# Design review: a nanobody against FliW

The target was flagellar assembly factor FliW from Clostridium, possibly a single domain of the protein. Its site combined β-strand surface with loops carrying both hydrophobic and charged side chains.

Target sequence: MKVTFKKGLPGLDEYKDYEIQEIEGGEEFKLLQCNEKKELGLVIISPFQVEKEYEIKITDEIIKNLSITSPEDVLVYSTVTLNSDPKKITANLRAPILINVHTGLAEQLITENEKYKIKHPIFKG

Starting nanobody (VHH) sequence: ELQLVESGGGLVQAGGSLTVSCAASGFIFDINAMGWSRQAPGKERELVAAIVSLGLKLYADTVKGRFTISRDNAKNTLYLQMNSLKPEDTAMYYCAAVKQPISAILTGLFDYWGQGTQVTVSG

In silico complex, binder last:
């Protein structure tokens, strides 16, 4: 699935065109592969697989920027920080990536909900 | 110190197969990713394949479907099975590792490198 970040990702503003790819060995994980820099890829996971009651408020600005027409058109991912110790693997639930599956437009936003952490453990011990 | 030693390179005819190996020794704890990069003469080093924590495997587009990365944790050995080899696969193959947490996979993030093993595909 091709994805375009018109504003880029924070810290990676110059790279806008990505593709979501499957990863061998982990069906819940995906690779957000940069098309403009082959060596740049981010591991991502659905925050709903990490926190089943995960909540996200989609503002009118995000609806406009991503051309969202229906809530079921929105795909949500969180970036993953990998570690050799599974208990230390984290997902950034504070800054989800939203994607309109029909337009391929995407944006990373920062949620105002303080219960969600930047380094949220994926696997509990 | 973590040490990486490659072996198994050689000369093979186009269409053939070859497995290269990388033995890890020394301080082997906290390895977050291991991988293979290759460098042909006059070209930049490029990532071929990587295996990260949880056994997630990543491949360069040029080798998908032909190469398989695997790791034997009991032997601390990384493997690259190369099938359907092409002359363009001719390169020095380097084993590499990183111990730091990974939020992005970049060729330049590897901290530890082996000396390399030459793979030459004729034909």
């Amino acid at each position: 699935m091709k994805v375009t970040f018109k504003k880029g990702l924070p810290g990676l503003d110059e790279y806008k065109d990505y593709e979501i790819q499957e990863i061998e060995g982990g069906e819940e994980f995906k690779l957000l592969q940069c098309n403009e820099k082959k060596e740049l890829g981010l591991v991502i996971i659905s925050p709903f697989q990490v926190e089943k009651e995960y909540e996200i408020k989609i503002t009118d600005e995000i609806i406009k920027n991503l051309s969202i027409t229906s809530p079921e058109d929105v795909l949500v991912y969180s970036t993953v920080t990998l570690n050799s110790d599974p208990k230390k693997i984290t997902a950034n639930l504070r800054a989800p990536i939203l994607i309109n599956v029909h337009t391929g437009l995407a944006e990373q936003l920062i949620t105002e909900n303080e219960k969600y952490k930047i380094k949220h453990p994926i696997f509990k011990g | 110190e973590l040490q990486l030693v490659e072996s198994g390179g050689g000369l093979v005819q186009a269409g053939g197969s070859l497995t290269v190996s990388c033995a890890a020794s020394g301080f082997i704890f906290d390895i977050n990713a291991m991988g293979w990069s290759r460098q042909a003469p006059g070209k930049e080093r490029e990532l071929v394949a990587a295996i990260v924590s949880l056994g997630l495997k990543l491949y360069a587009d040029t080798v998908k479907g032909r190469f398989t990365i695997s790791r034997d944790n009991a032997k601390n050995t990384l493997y690259l099975q190369m099938n359907s080899l092409k002359p363009e696969d001719t390169a020095m193959y380097y084993c590499a590792a990183v111990k730091q947490p990974i939020s992005a996979i970049l060729t330049g993030l590897f901290d530890y490198w082996g000396q390399g093993t030459q793979v030459t595909v004729s034909g």

All structures and outcomes here were computed predictions, and none was measured in a laboratory. Residues are numbered sequentially along each chain, without an antibody numbering scheme.

In the starting model, the binder's CDR2 lay against target I23, F29, L82 and I89. CDR1 reached target N83 and S84, and CDR3 made backbone hydrogen bonds with target E39, G41 and L82. Each variant carried binder swaps made on the baseline, the best design up to that point, and was compared with it.

## 1. I31->H

The I31->H variant fell far short of the baseline in predicted binding. Binder I31, in CDR1, had only grazed target S84, yet with histidine the nanobody could not be placed reliably. So light a contact did not explain the loss, and I31 was kept.

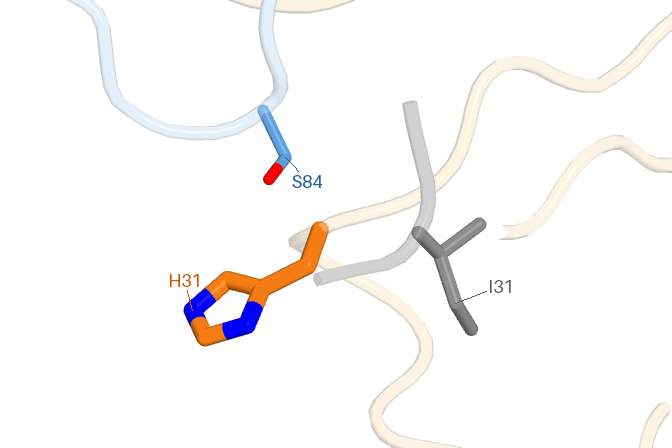
Binder I31->H beside target S84, with the old side chain gray, the new one orange and the target blue. Only one of the repeated predictions is pictured each time, with dashes for its possible hydrogen bonds; the text goes by what most predictions agree on, which may be fewer bonds.

## 2. L56->I

With L56->I, predicted affinity fell. Leucine at this CDR2 position had rested against target I23 and F29, while the isoleucine variant had no dependable pose. The two are similarly hydrophobic, so branching closer to the backbone probably fitted this surface less well. L56 stayed.

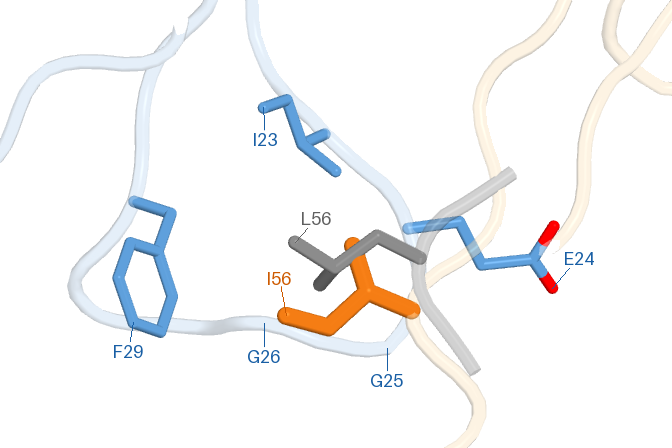
Binder L56->I with target I23, E24, G25, G26 and F29.

## 3. V52->L

Modelled binding went up with V52->L. Both side chains met target L82 from CDR2, and the longer leucine may have filled that space more snugly. Elsewhere, target E39 gained a hydrogen bond from binder T107 and lost its packing with binder L106. L52 entered the baseline.

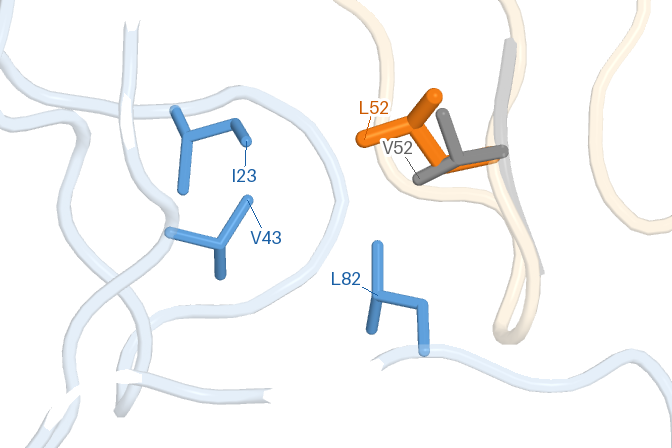
Binder V52->L with target I23, V43 and L82.

## 4. L54->F

The L54->F swap undermined the predicted interaction and was dropped. Binder L54, in CDR2, had nestled among target F29, P86, I89 and F123. Phenylalanine kept F29 and I89 and reached L82, but lost P86 and F123, suggesting that the bulky ring sat differently in this hydrophobic patch. In CDR3, binder I105 replaced L106 against target L40, and binder T107 lost its bond to target E39.

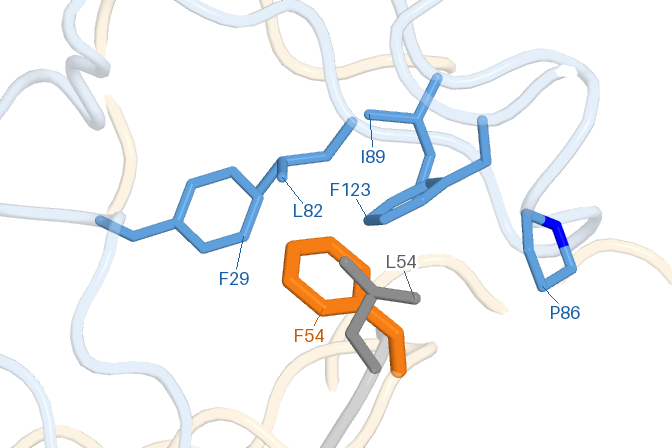
Binder L54->F with target F29, L82, P86, I89 and F123.

## 5. I31->N/L54->I/Y59->E/T107->Y

For I31->N/L54->I/Y59->E/T107->Y, predicted binding was far worse. Binder L54 had occupied the hydrophobic patch and T107 had hydrogen-bonded to target E39, while binder I31 and Y59 had brushed target S84 and E24, respectively. No trustworthy complex emerged, and no single swap could be blamed. None was kept.

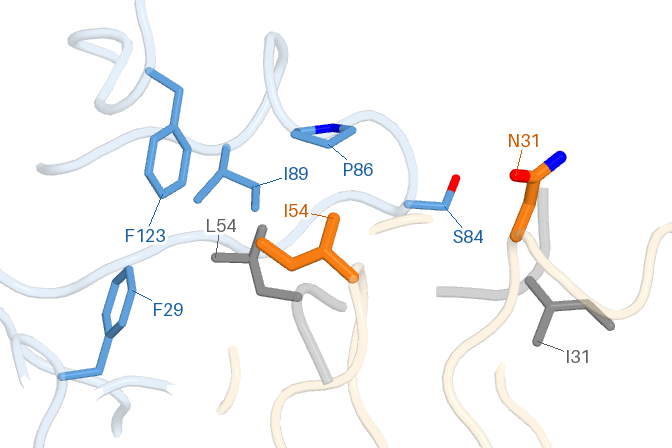
Binder L54->I and I31->N with target F29, S84, P86, I89 and F123.

## 6. L58->R

L58->R was probably neutral for predicted binding. The CDR2 leucine had contacted target I23 and L31. Arginine kept L31, lay against target E39, and hydrogen-bonded to target Q33 and the backbone of K38 and E39. Bonds from binder K64 to target Q21 and from binder T107 to target E39 disappeared, so gains and losses may have cancelled. The baseline stood.

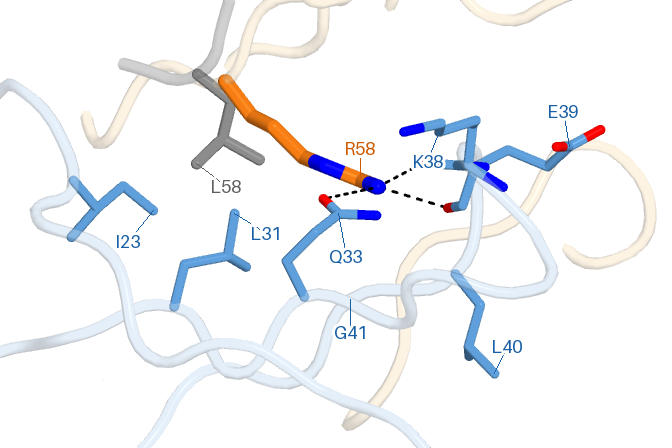
Binder L58->R with target I23, L31, Q33, K38 and E39.

## 7. S53->E

The S53->E variant underperformed the baseline in computed binding. In CDR2, serine's hydrogen bond to the target N83 backbone gave way to glutamate lying against target N83 and S84. Binder T107 also lost its bond to target E39. A long, charged side chain may have been awkward so near this loop, and S53 remained.

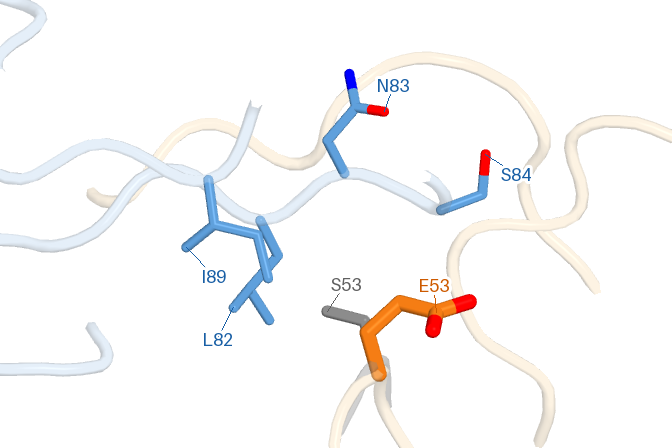
Binder S53->E with target L82, N83, S84 and I89.

## 8. N32->D/L52->N

With N32->D/L52->N, expected affinity fell sharply, and the binder's placement became uncertain. Binder N32, in CDR1, had touched target N83 and hydrogen-bonded to the side chain and backbone of target S84. Binder L52 had covered target L82. Aspartate lacks asparagine's amide donor, and N52 put a polar group in place of a hydrophobic contact. Either could have hurt, and both were discarded.

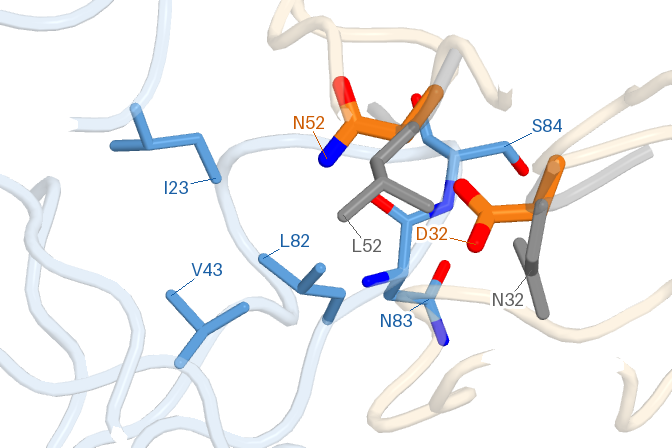
Binder N32->D/L52->N, laid onto the earlier design's pose, with target I23, V43, L82, N83 and S84.

## 9. L52->N/L54->I

Predicted binding went down steeply with L52->N/L54->I, and the baseline was retained. These CDR2 leucines had together covered target L82, F29, P86, I89 and F123, whereas the variant gave no credible pose. Each swap had appeared in another poorly ranked combination, but neither was tried alone, so their shares of the loss were unresolved.

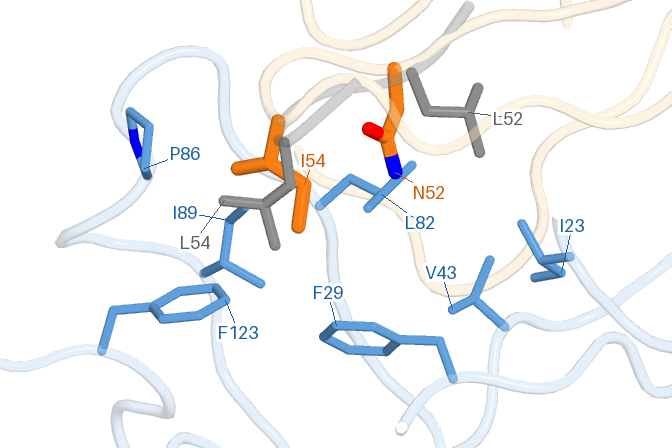
Binder L52->N/L54->I with target I23, F29, V43, L82, P86, I89 and F123.

## 10. I102->Q

I102->Q left the modelled strength of the interaction about the same and was not adopted. Both residues joined CDR3 to target L82 through a backbone-to-backbone hydrogen bond, which plausibly made the side chain less important. Binder L58, K64 and T107 lost contacts with target L31, Q21 and E39, respectively, at no evident cost.

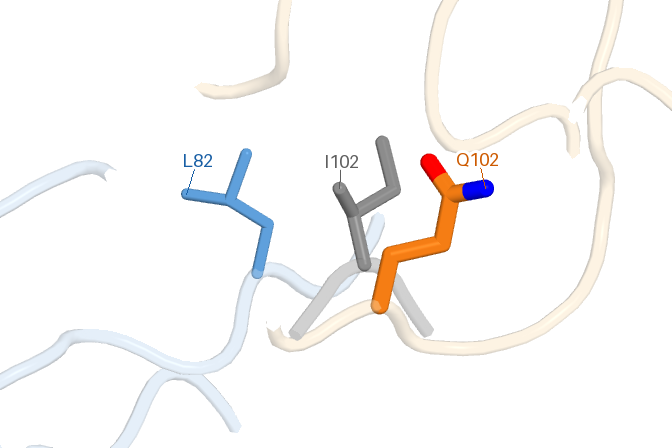
Binder I102->Q with target L82.

## 11. L106->T

For L106->T, the interface was predicted to bind better, and T106 joined the baseline. The smaller, more polar threonine preserved this CDR3 position's backbone bond to target E39 but gave up leucine's packing against target L40. Hydrogen bonds from binder K64 and T107 were also lost. These contacts did not account for the improvement.

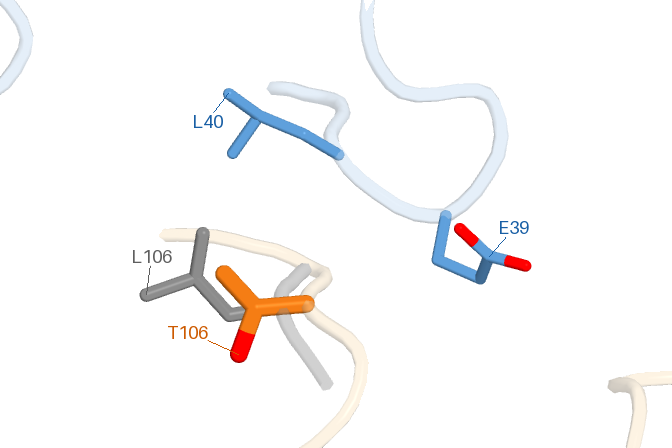
Binder L106->T with target E39 and L40.

## 12. S53->A

S53->A probably made no difference to predicted binding, so serine stayed. Alanine exchanged the hydrogen bond to the target N83 backbone for nonpolar contact with target L82. Taken with the glutamate result, this suggested that a small, uncharged residue mattered more than that bond.

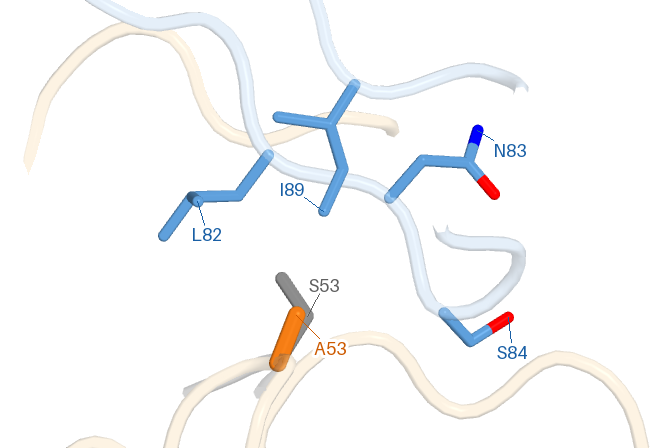
Binder S53->A with target L82, N83, S84 and I89.

## 13. L58->T

The L58->T variant roughly matched the baseline in predicted binding and did not replace it. Leucine had touched target I23 in this baseline, and threonine reached both I23 and L31. Binder K57 gained a salt bridge to target E24, binder K64 bonded to target Q21, and binder T106 met target L40. The added contacts brought no clear advantage.

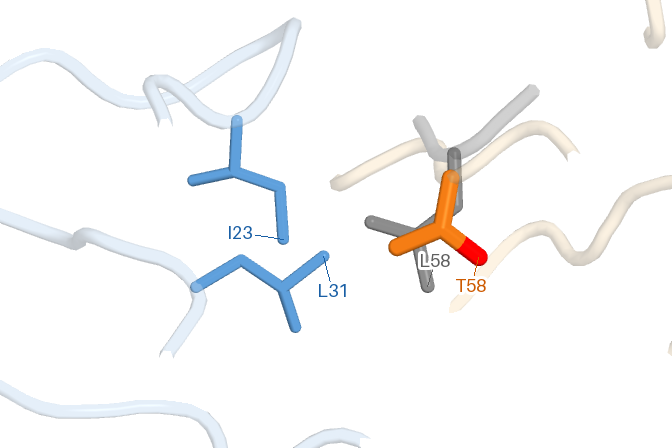
Binder L58->T with target I23 and L31.

## 14. L58->T/I102->V/A104->I/G108->E

L58->T/I102->V/A104->I/G108->E was predicted to be a better binder, and all four swaps were carried forward. Binder T58 maintained contact with target I23, and binder V102 kept the backbone bond to target L82.

Further along CDR3, A104 had only skimmed target L40, G41 and L42, whereas isoleucine packed against target L12, L40 and L42. Binder G108 had lacked a steady partner, and glutamate formed a salt bridge with target K37. Elsewhere, binder L56 reached target L82, binder K57 paired with target E24, and binder I105 lost packing against target G41. Covering the leucine cluster and pairing opposite charges were both plausible sources of the gain, but neither was isolated.

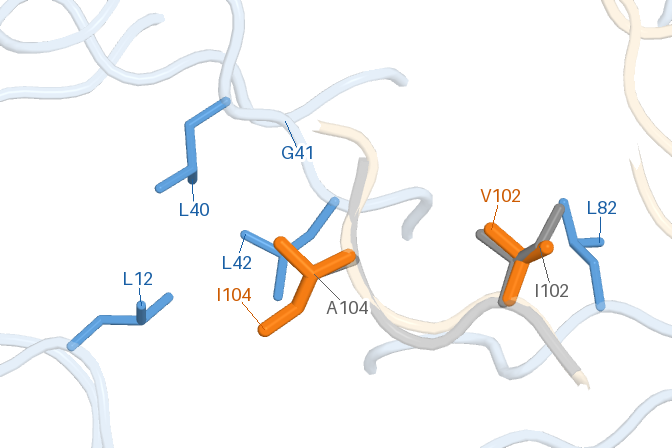
Binder A104->I and I102->V with target L12, L40, G41, L42 and L82.

## 15. V98->T/T107->L

Computed binding went up with V98->T/T107->L, which became the baseline. Both swaps lay in CDR3, where position 98 had no steady target contact before or after. Binder T107 had by now only brushed target E39, and leucine packed against it, perhaps along its nonpolar stem. Binder I105 regained packing with target G41, while binder L54 lost target P86. The contacts pointed toward L107, though an indirect effect of T98 remained possible.

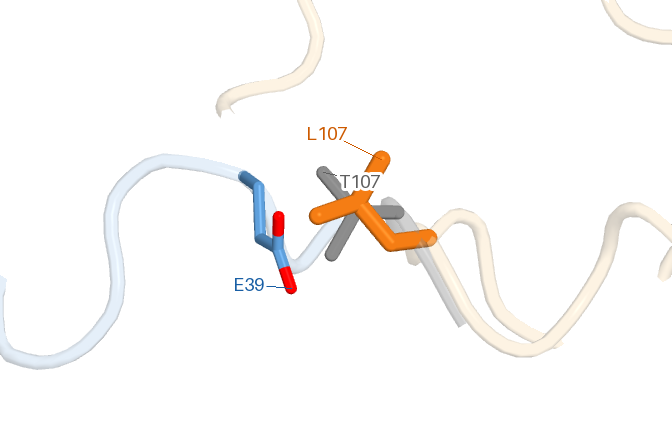
Binder T107->L with target E39.

## 16. T58->S/Y59->H

T58->S/Y59->H weakened the predicted interaction and was set aside. In CDR2, threonine had rested on target I23 and L31, but serine scarcely reached L31. Binder position 59 only grazed target E24 with either ring. Losing threonine's methyl group was a reasonable explanation, although histidine could have contributed.

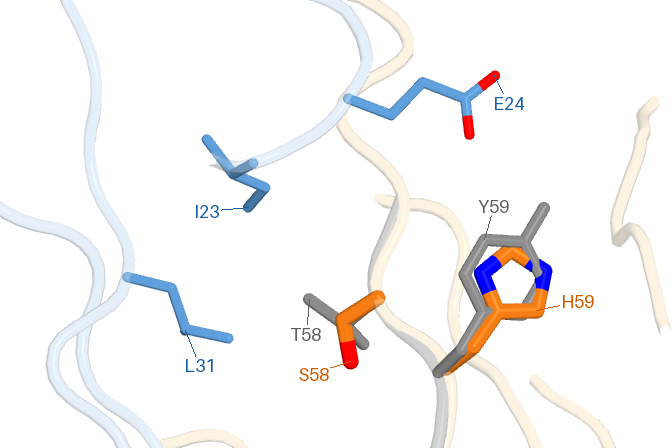
Binder T58->S/Y59->H with target I23, E24 and L31.

## 17. S103->T

For S103->T, the interface was expected to bind much as before, and S103 was kept. Either hydroxyl at this CDR3 position hydrogen-bonded to target T81, which likely explained the tolerance. The added methyl brought no new contact, and binder L107 lost its packing against target E39.

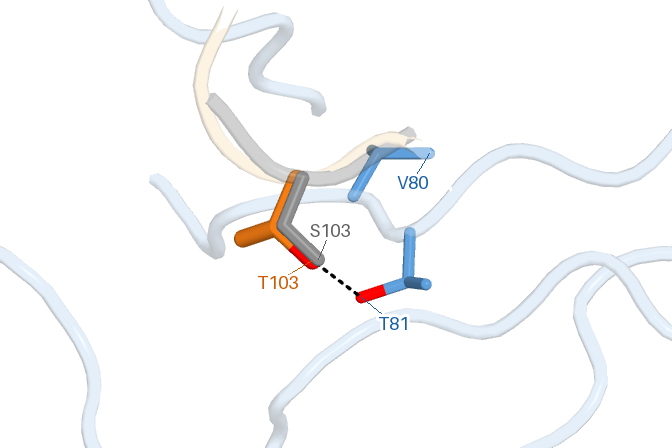
Binder S103->T with target V80 and T81.

## The final design and what the predictions favored

The best design was variant 15, with predicted binding far better than the start and a confidently modelled interface. It carried V52->L/L58->T/V98->T/I102->V/A104->I/L106->T/T107->L/G108->E.

Final sequence: ELQLVESGGGLVQAGGSLTVSCAASGFIFDINAMGWSRQAPGKERELVAAILSLGLKTYADTVKGRFTISRDNAKNTLYLQMNSLKPEDTAMYYCAATKQPVSIITLELFDYWGQGTQVTVSG

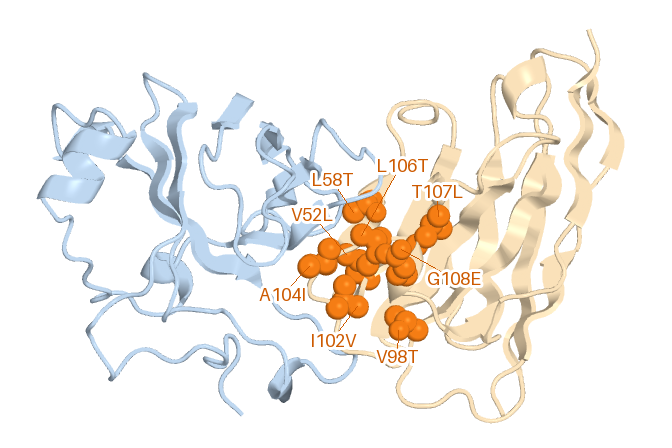
The final complex, with the target pale blue, the binder pale orange and side chains that differ from the start as orange spheres.

In CDR2, the predictions favored leucines at binder 52, 54 and 56, covering the hydrophobic surface around target I23, F29, L82, I89 and F123. Binder 53 suited a small residue, while 58 accepted leucine, threonine or arginine. Polar support came from binder N32 at target S84, binder K57 at target E24 and framework K64 at target Q21, though none was tested alone.

CDR3 held target L82 and G41 through the backbone of binder 102 and 105, and target T81 through a hydroxyl at binder 103. Threonine was favored over leucine at 106. Hydrophobic I104 and L107 were favored within combinations, as was E108, whose salt bridge was not among the final model's contacts.

The predictions argued against histidine at binder 31, glutamate at 53, phenylalanine at 54 and isoleucine at 56. On weaker evidence from combined swaps, they also discouraged aspartate at 32, asparagine at 52, isoleucine at 54 and serine at 58. On the hydrophobic surface facing CDR2, side-chain shape appeared to matter even among nonpolar residues.